# Side-chain chemistry at a nanobody interface with a HicA toxin

The site examined here, on a bacterial addiction module toxin of the HicA family, poses a mixed chemical problem. Nonpolar side chains on a strand and a helix lie close to polar backbone groups and charged residues, so a binder must cover greasy surface without stranding groups that need water or a hydrogen-bond partner. All structures are predicted, and every binding outcome is computed from them rather than measured.

Target sequence: MAELYSSKAIVNVLLRHGFIFISQKGSHKKFRKDERTVIIPDPKKEIPLGTFASILRQSGLNKEDFK

Starting nanobody: QVQLQESGGGLVQPGGSLRLSCAASGFTLGDDTLNWVRQAPGEGREWVSSITPGDGITYYADSVKGRFTIARDNVKNTLYLLMDSLKSDDTAVYYCARAGRDIRNPSGYTTSWGQGTQVTVSS

Computed backbone of the complex, before any changes:
Amino acid sequence: MAELYSSKAIVNVLLRHGFIFISQKGSHKKFRKDERTVIIPDPKKEIPLGTFASILRQSGLNKEDFK
Amino acid sequence: QVQLQESGGGLVQPGGSLRLSCAASGFTLGDDTLNWVRQAPGEGREWVSSITPGDGITYYADSVKGRFTIARDNVKNTLYLLMDSLKSDDTAVYYCARAGRDIRNPSGYTTSWGQGTQVTVSS
């Protein structure tokens, strides 16, 4: 049984790893570090697992970075 | 060459106000997305507020909405965070940061961070 992260928790981890907000379209924020772009719905109390998987791919971070 | 230097932090009582400043050099403020990010003791970084280049659309975290105002002064090349109705939960080091285009960076974006200014709201 997997626990879901909030968008706030995910953004905290992105900021720790050097990503920073650059723009927003609707409910989705764009964060960047170098050549990587992460799109995240924020605010959102629980991020679905499929969306989290996309965030991992976009950011290049591992699931362990979010513990 | 790019430098961001925060100031204006201090000790305030709950309900108090502060204005943080971030003096920028080496780039034009209006060309980049500008950010305030804070970090409380023993916690991760929390995005607080941003202002976009050009038209200056502002964004705020839900935790500060209605209490904080981000502003930019292109003449002084200075970013501000006006903080009202401060709470103990606002205690943190506040950083300004830019996400801007840099032709020398193949990805087209470069980030820069200031050194931070401490805000302490008595609990």

Numbering is sequential along each chain and follows no antibody scheme. Each mutant is made from the running best nanobody and compared with it.

## CDR2 and the target strand

The CDR2 edit Y59T is predicted to be very harmful. Binder Tyr59 rests against target Phe21 and Gln24, whereas the threonine mutant cannot be placed reliably on the target. A short, branched side chain probably cannot cover the surface that the ring reaches.

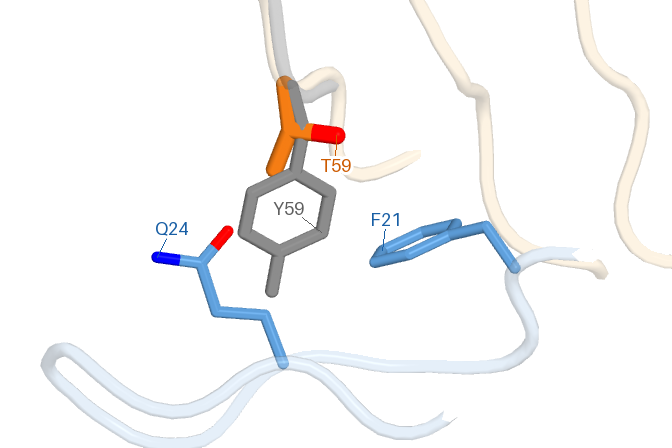
Y59T beside target Phe21 and Gln24, with the old side chain in gray, the new one in orange and target residues in blue. In every panel, a dashed line is a polar contact in that particular model; a bond that most other predictions lack is treated as absent in the text.

The S50F mutant, also in CDR2, is expected to be a much weaker binder. Binder Ser50 lies against target Phe21, and phenylalanine here leaves the binding mode uncertain. Although aromatic rings can pair well, this position may lack room for one.

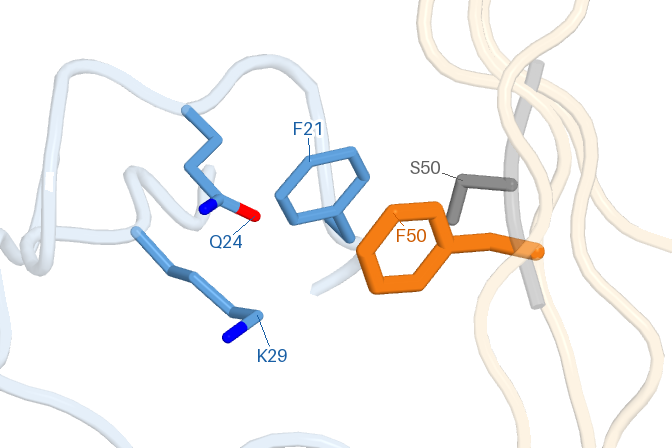
S50F with target Phe21, Gln24 and Lys29.

## CDR3 and the charged patch

In CDR3, Y109K is predicted to be helpful and is carried forward. Binder Tyr109 contacts target Ile22 and Arg32; lysine instead lies along Arg32 and Glu35, hydrogen-bonding to Glu35 through its own backbone. Elsewhere, binder Asn35 gains contact with target Phe21, binder Arg45 bonds to the backbone of target Leu15, and the backbone of binder Gly100 bonds to target Arg32. These gains appear to outweigh both the like charge near Arg32 and a lost salt bridge between binder Glu46 and target Lys8.

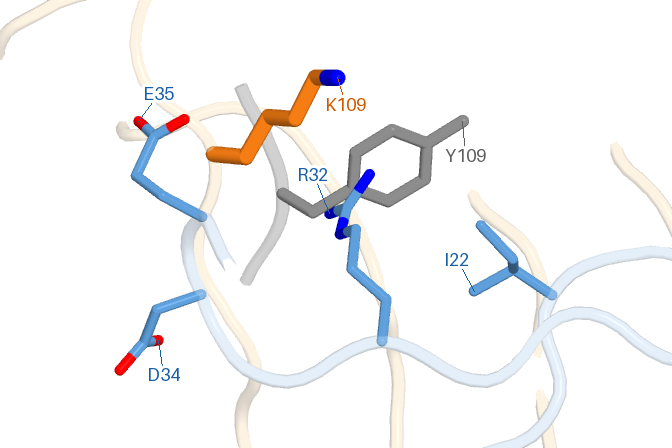
Y109K among target Ile22, Arg32, Asp34 and Glu35.

With S107R in the same loop, the nanobody is expected to be a stronger binder, and this mutant becomes the running best. Neither serine nor arginine keeps a steady contact with the target, and the bond from binder Gly100 to target Arg32 disappears. The contacts do not explain the gain.

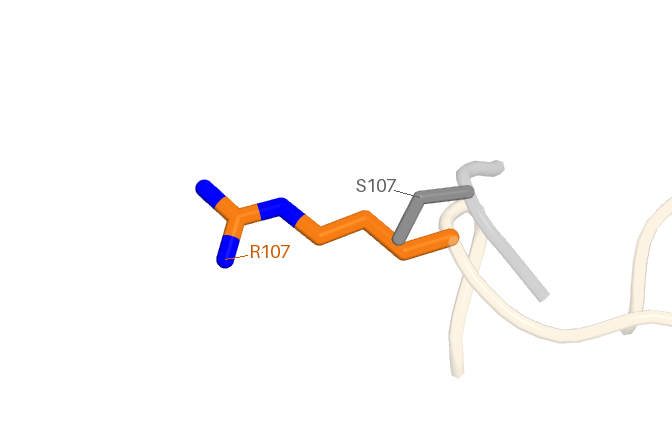
S107R, with no target residue close enough to be drawn.

## Around target Phe21

The CDR2 mutant Y59W is expected to be a weaker binder. Tryptophan keeps tyrosine's contacts with target Phe21 and Gln24 and also reaches Ser23. The loss is milder than with threonine, suggesting that an aromatic ring matters here but that the larger one fits less well.

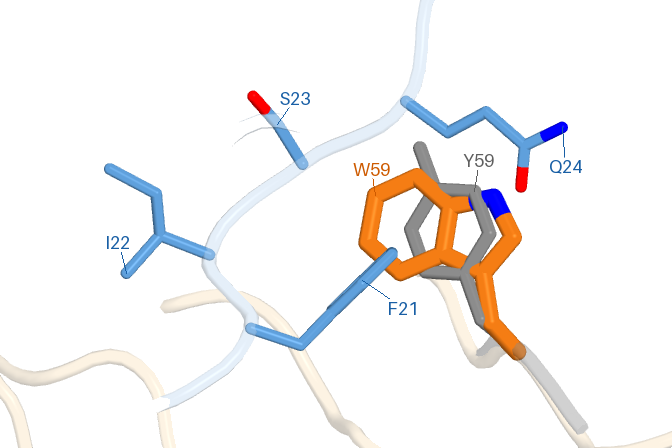
Y59W alongside target Phe21, Ile22, Ser23 and Gln24.

S50I is predicted to be strongly harmful. Where binder Ser50 meets only target Phe21, isoleucine also reaches Ile22, but binder Asn35 loses its own contact with Phe21. Taken with the phenylalanine result, this suggests that nonpolar bulk here disturbs the surrounding fit.

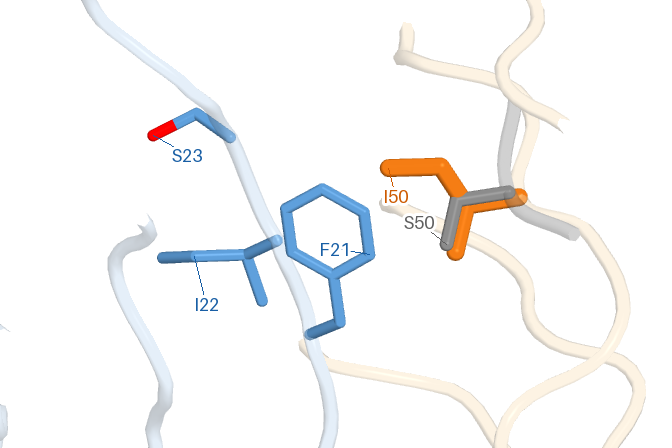
S50I next to target Phe21, Ile22 and Ser23.

Y59K gives a mutant that is expected to be a far weaker binder. Tyrosine's contacts with target Phe21 and Gln24 give way to a complex too uncertain to interpret. Lysine has length but no flat face, and its charge is probably a poor neighbor for Phe21.

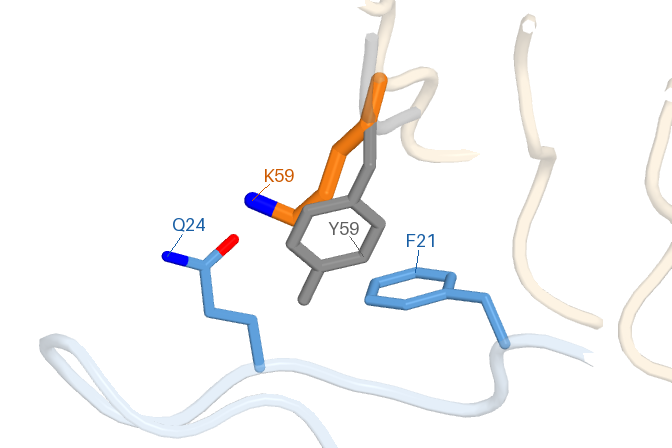
Y59K with target Phe21 and Gln24.

## The acidic loop and the neighboring strand

The CDR3 edit T110N is predicted to be very harmful. Binder Thr110 hydrogen-bonds to target Asp34 in the running best, while asparagine only grazes that residue. Both side chains are polar, but the longer amide may not present its donor where the carboxylate can accept it.

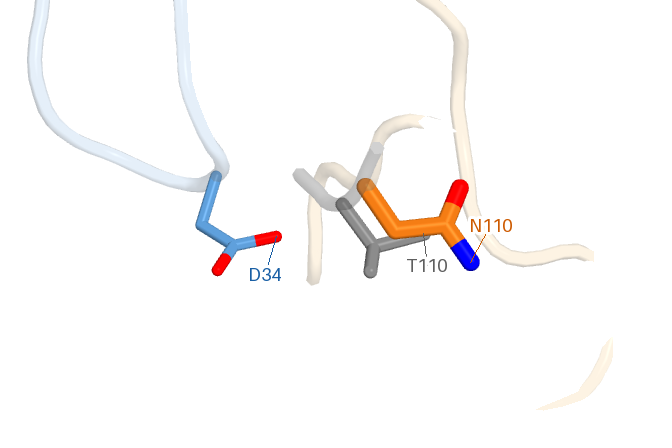
T110N near target Asp34.

G108R, also in CDR3, is predicted to be helpful and joins the running best. Glycine and arginine alike make only marginal contact with target Glu35, so no new direct interaction accounts for the result. Longer-range attraction to the acidic loop is plausible, as is reduced flexibility once glycine is replaced.

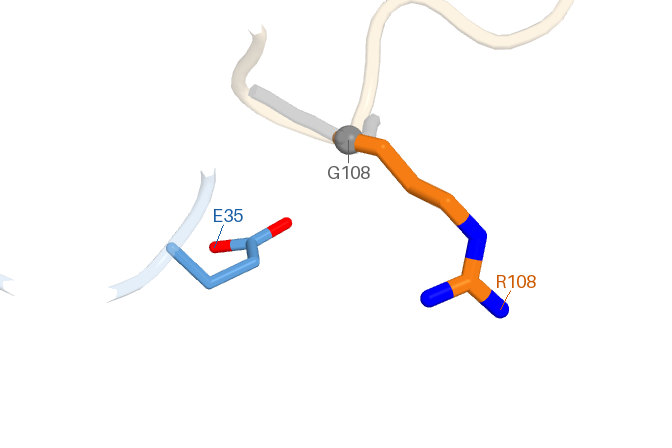
G108R near target Glu35.

In CDR2, T52V is predicted to be harmless, though it brings no gain and is not kept. Both residues merely brush target Ile22. Exchanging a hydroxyl for a methyl preserves the branched shape and seems to matter little at this peripheral position.

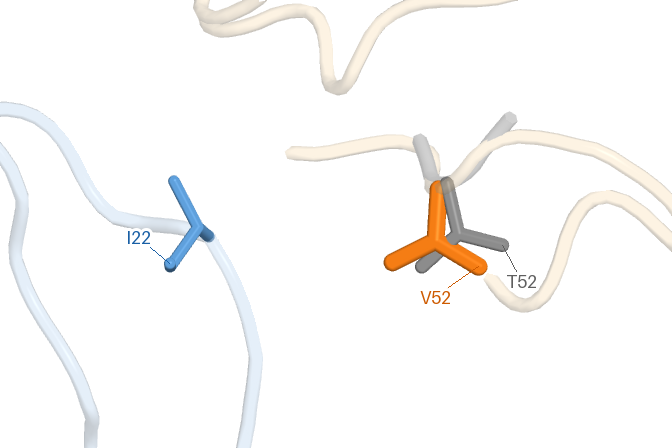
T52V beside target Ile22.

The CDR3 mutant T111H is expected to be a much weaker binder. Binder Thr111 sits against target Lys33 and hydrogen-bonds to Asp34 through both backbone and side chain. Histidine instead contacts target Ile20, Arg32 and Lys33, bonding to the backbone of the latter two. Meanwhile, binder Trp113 loses its packing and hydrogen bond with target Gly18. The new contacts apparently cannot repay the losses at Asp34 and Gly18.

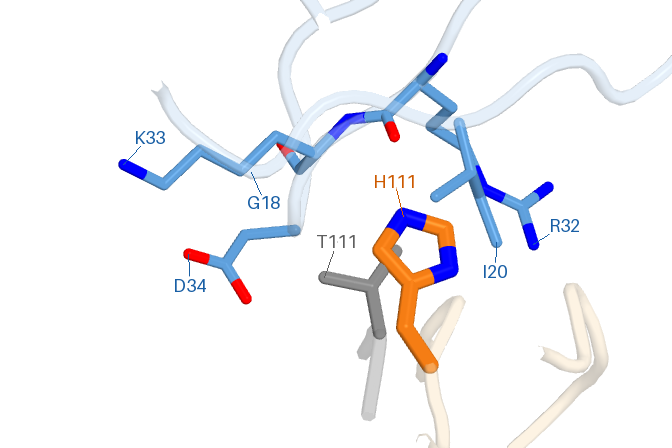
T111H among target Gly18, Ile20, Arg32, Lys33 and Asp34.

At the same position, T111R is predicted to be severely harmful. Threonine has defined contacts with target Lys33 and Asp34, but the arginine mutant has no dependable bound arrangement. Arginine could in principle pair with aspartate, so both substitutions suggest that compact hydrogen-bond geometry matters more here than reach or charge.

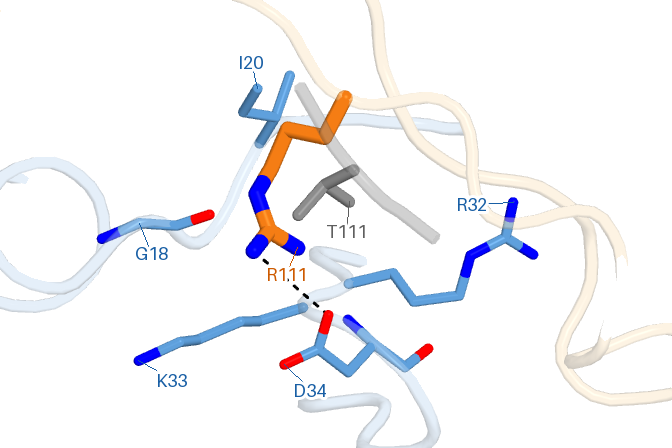
T111R with target Gly18, Ile20, Arg32, Lys33 and Asp34.

## CDR1 and CDR3 across the strand and loop

With N35I in CDR1, the nanobody is expected to be a far weaker binder. Binder Asn35 touches target Ile20 and Phe21 and hydrogen-bonds to the Phe21 backbone; the mutant yields no trustworthy placement. Isoleucine's side chain cannot make that bond, which probably leaves a target backbone group without its partner.

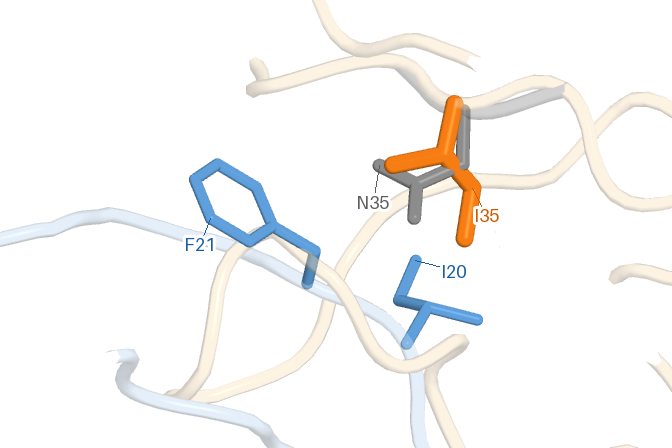
N35I laid onto the earlier design's pose, with target Ile20 and Phe21.

The CDR3 edit R108L is predicted to be highly harmful. Leucine, like arginine, scarcely meets target Glu35, but contacts shift elsewhere. Binder Thr111 loses its side-chain bond to target Asp34 while gaining contact with Ile20, binder Trp47 parts from target Leu15, and binder Thr33 gains a bond to the backbone of target Ile22. Since arginine outperforms both glycine and leucine, positive charge near the acidic loop is a reasonable explanation.

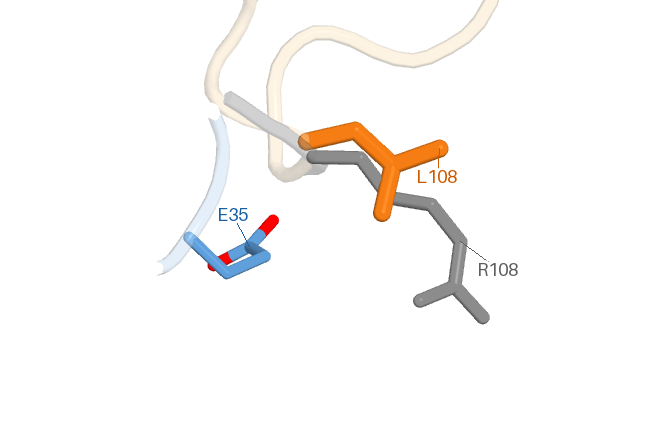
R108L near target Glu35.

The R98K mutant, at the base of CDR3, is expected to be a weaker binder. Either side chain makes only glancing contact with target Ile20, but with lysine, binder Trp47 loses contact with target Leu15. Charge is conserved, so arginine's shape or hydrogen bonding may support the binding surface indirectly.

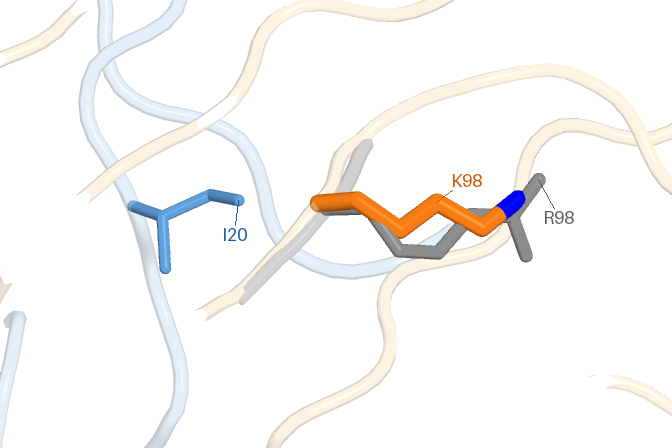
R98K beside target Ile20.

T33M in CDR1 is predicted to be harmless, leaving the design about level, and is not retained. Binder Thr33 contacts target Ile22, and methionine extends to Phe21 as well. This gain may be offset by lost contacts between binder Trp47 and target Lys29 and between binder Tyr59 and target Gln24.

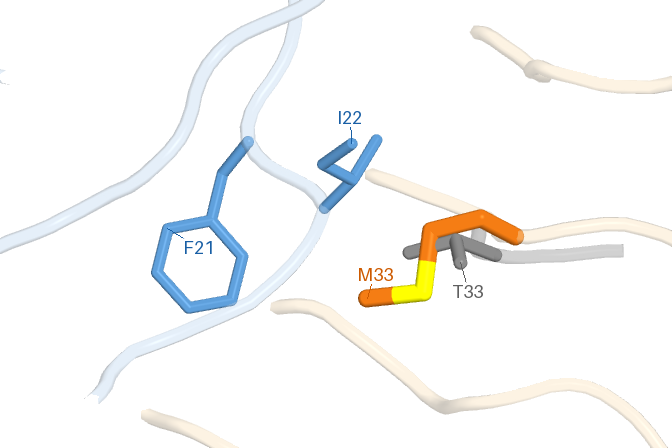
T33M with target Phe21 and Ile22.

## The whole interface

The overall best design carries Y109K, S107R and G108R. It is expected to be a much stronger binder than the starting nanobody, and its interface is predicted with confidence.

Final sequence: QVQLQESGGGLVQPGGSLRLSCAASGFTLGDDTLNWVRQAPGEGREWVSSITPGDGITYYADSVKGRFTIARDNVKNTLYLLMDSLKSDDTAVYYCARAGRDIRNPRRKTTSWGQGTQVTVSS

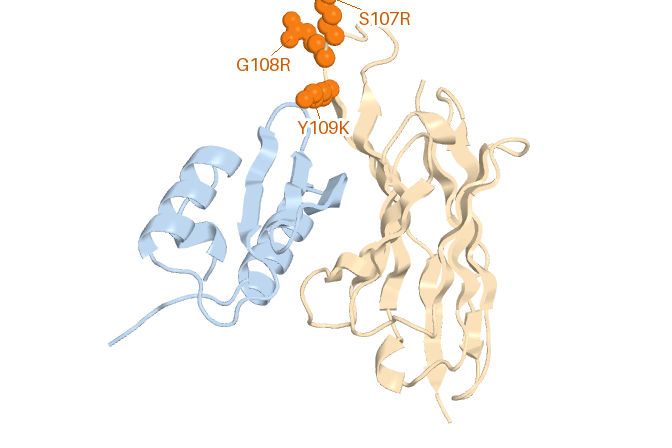
The final complex, with the target in pale blue, the binder in pale orange and side chains that differ from the start as orange spheres.

The predictions favor a binder that covers the target's Ile20 to Ile22 stretch while satisfying its backbone. On the binder, this means a hydrogen-bonding Asn35, a small Ser50 and an aromatic residue at 59, preferably tyrosine. Binder Ala97, Ala99 and Trp113 cover target Ile20, and binder Val37, Arg45 and Trp47 cover target Leu15, although no mutant tests these positions.

Near target Asp34 and Glu35, the predictions favor threonines at binder positions 110 and 111, preceded by basic Arg107, Arg108 and Lys109; of those three, only Lys109 makes substantial contact. Arginine is preferred to lysine at 98, while positions 33 and 52 tolerate the substitutions tried. The changes to avoid, by these predictions, are bulk at 50 or 111, loss of the ring at 59, asparagine at 110, and nonpolar replacements for Asn35 or Arg108.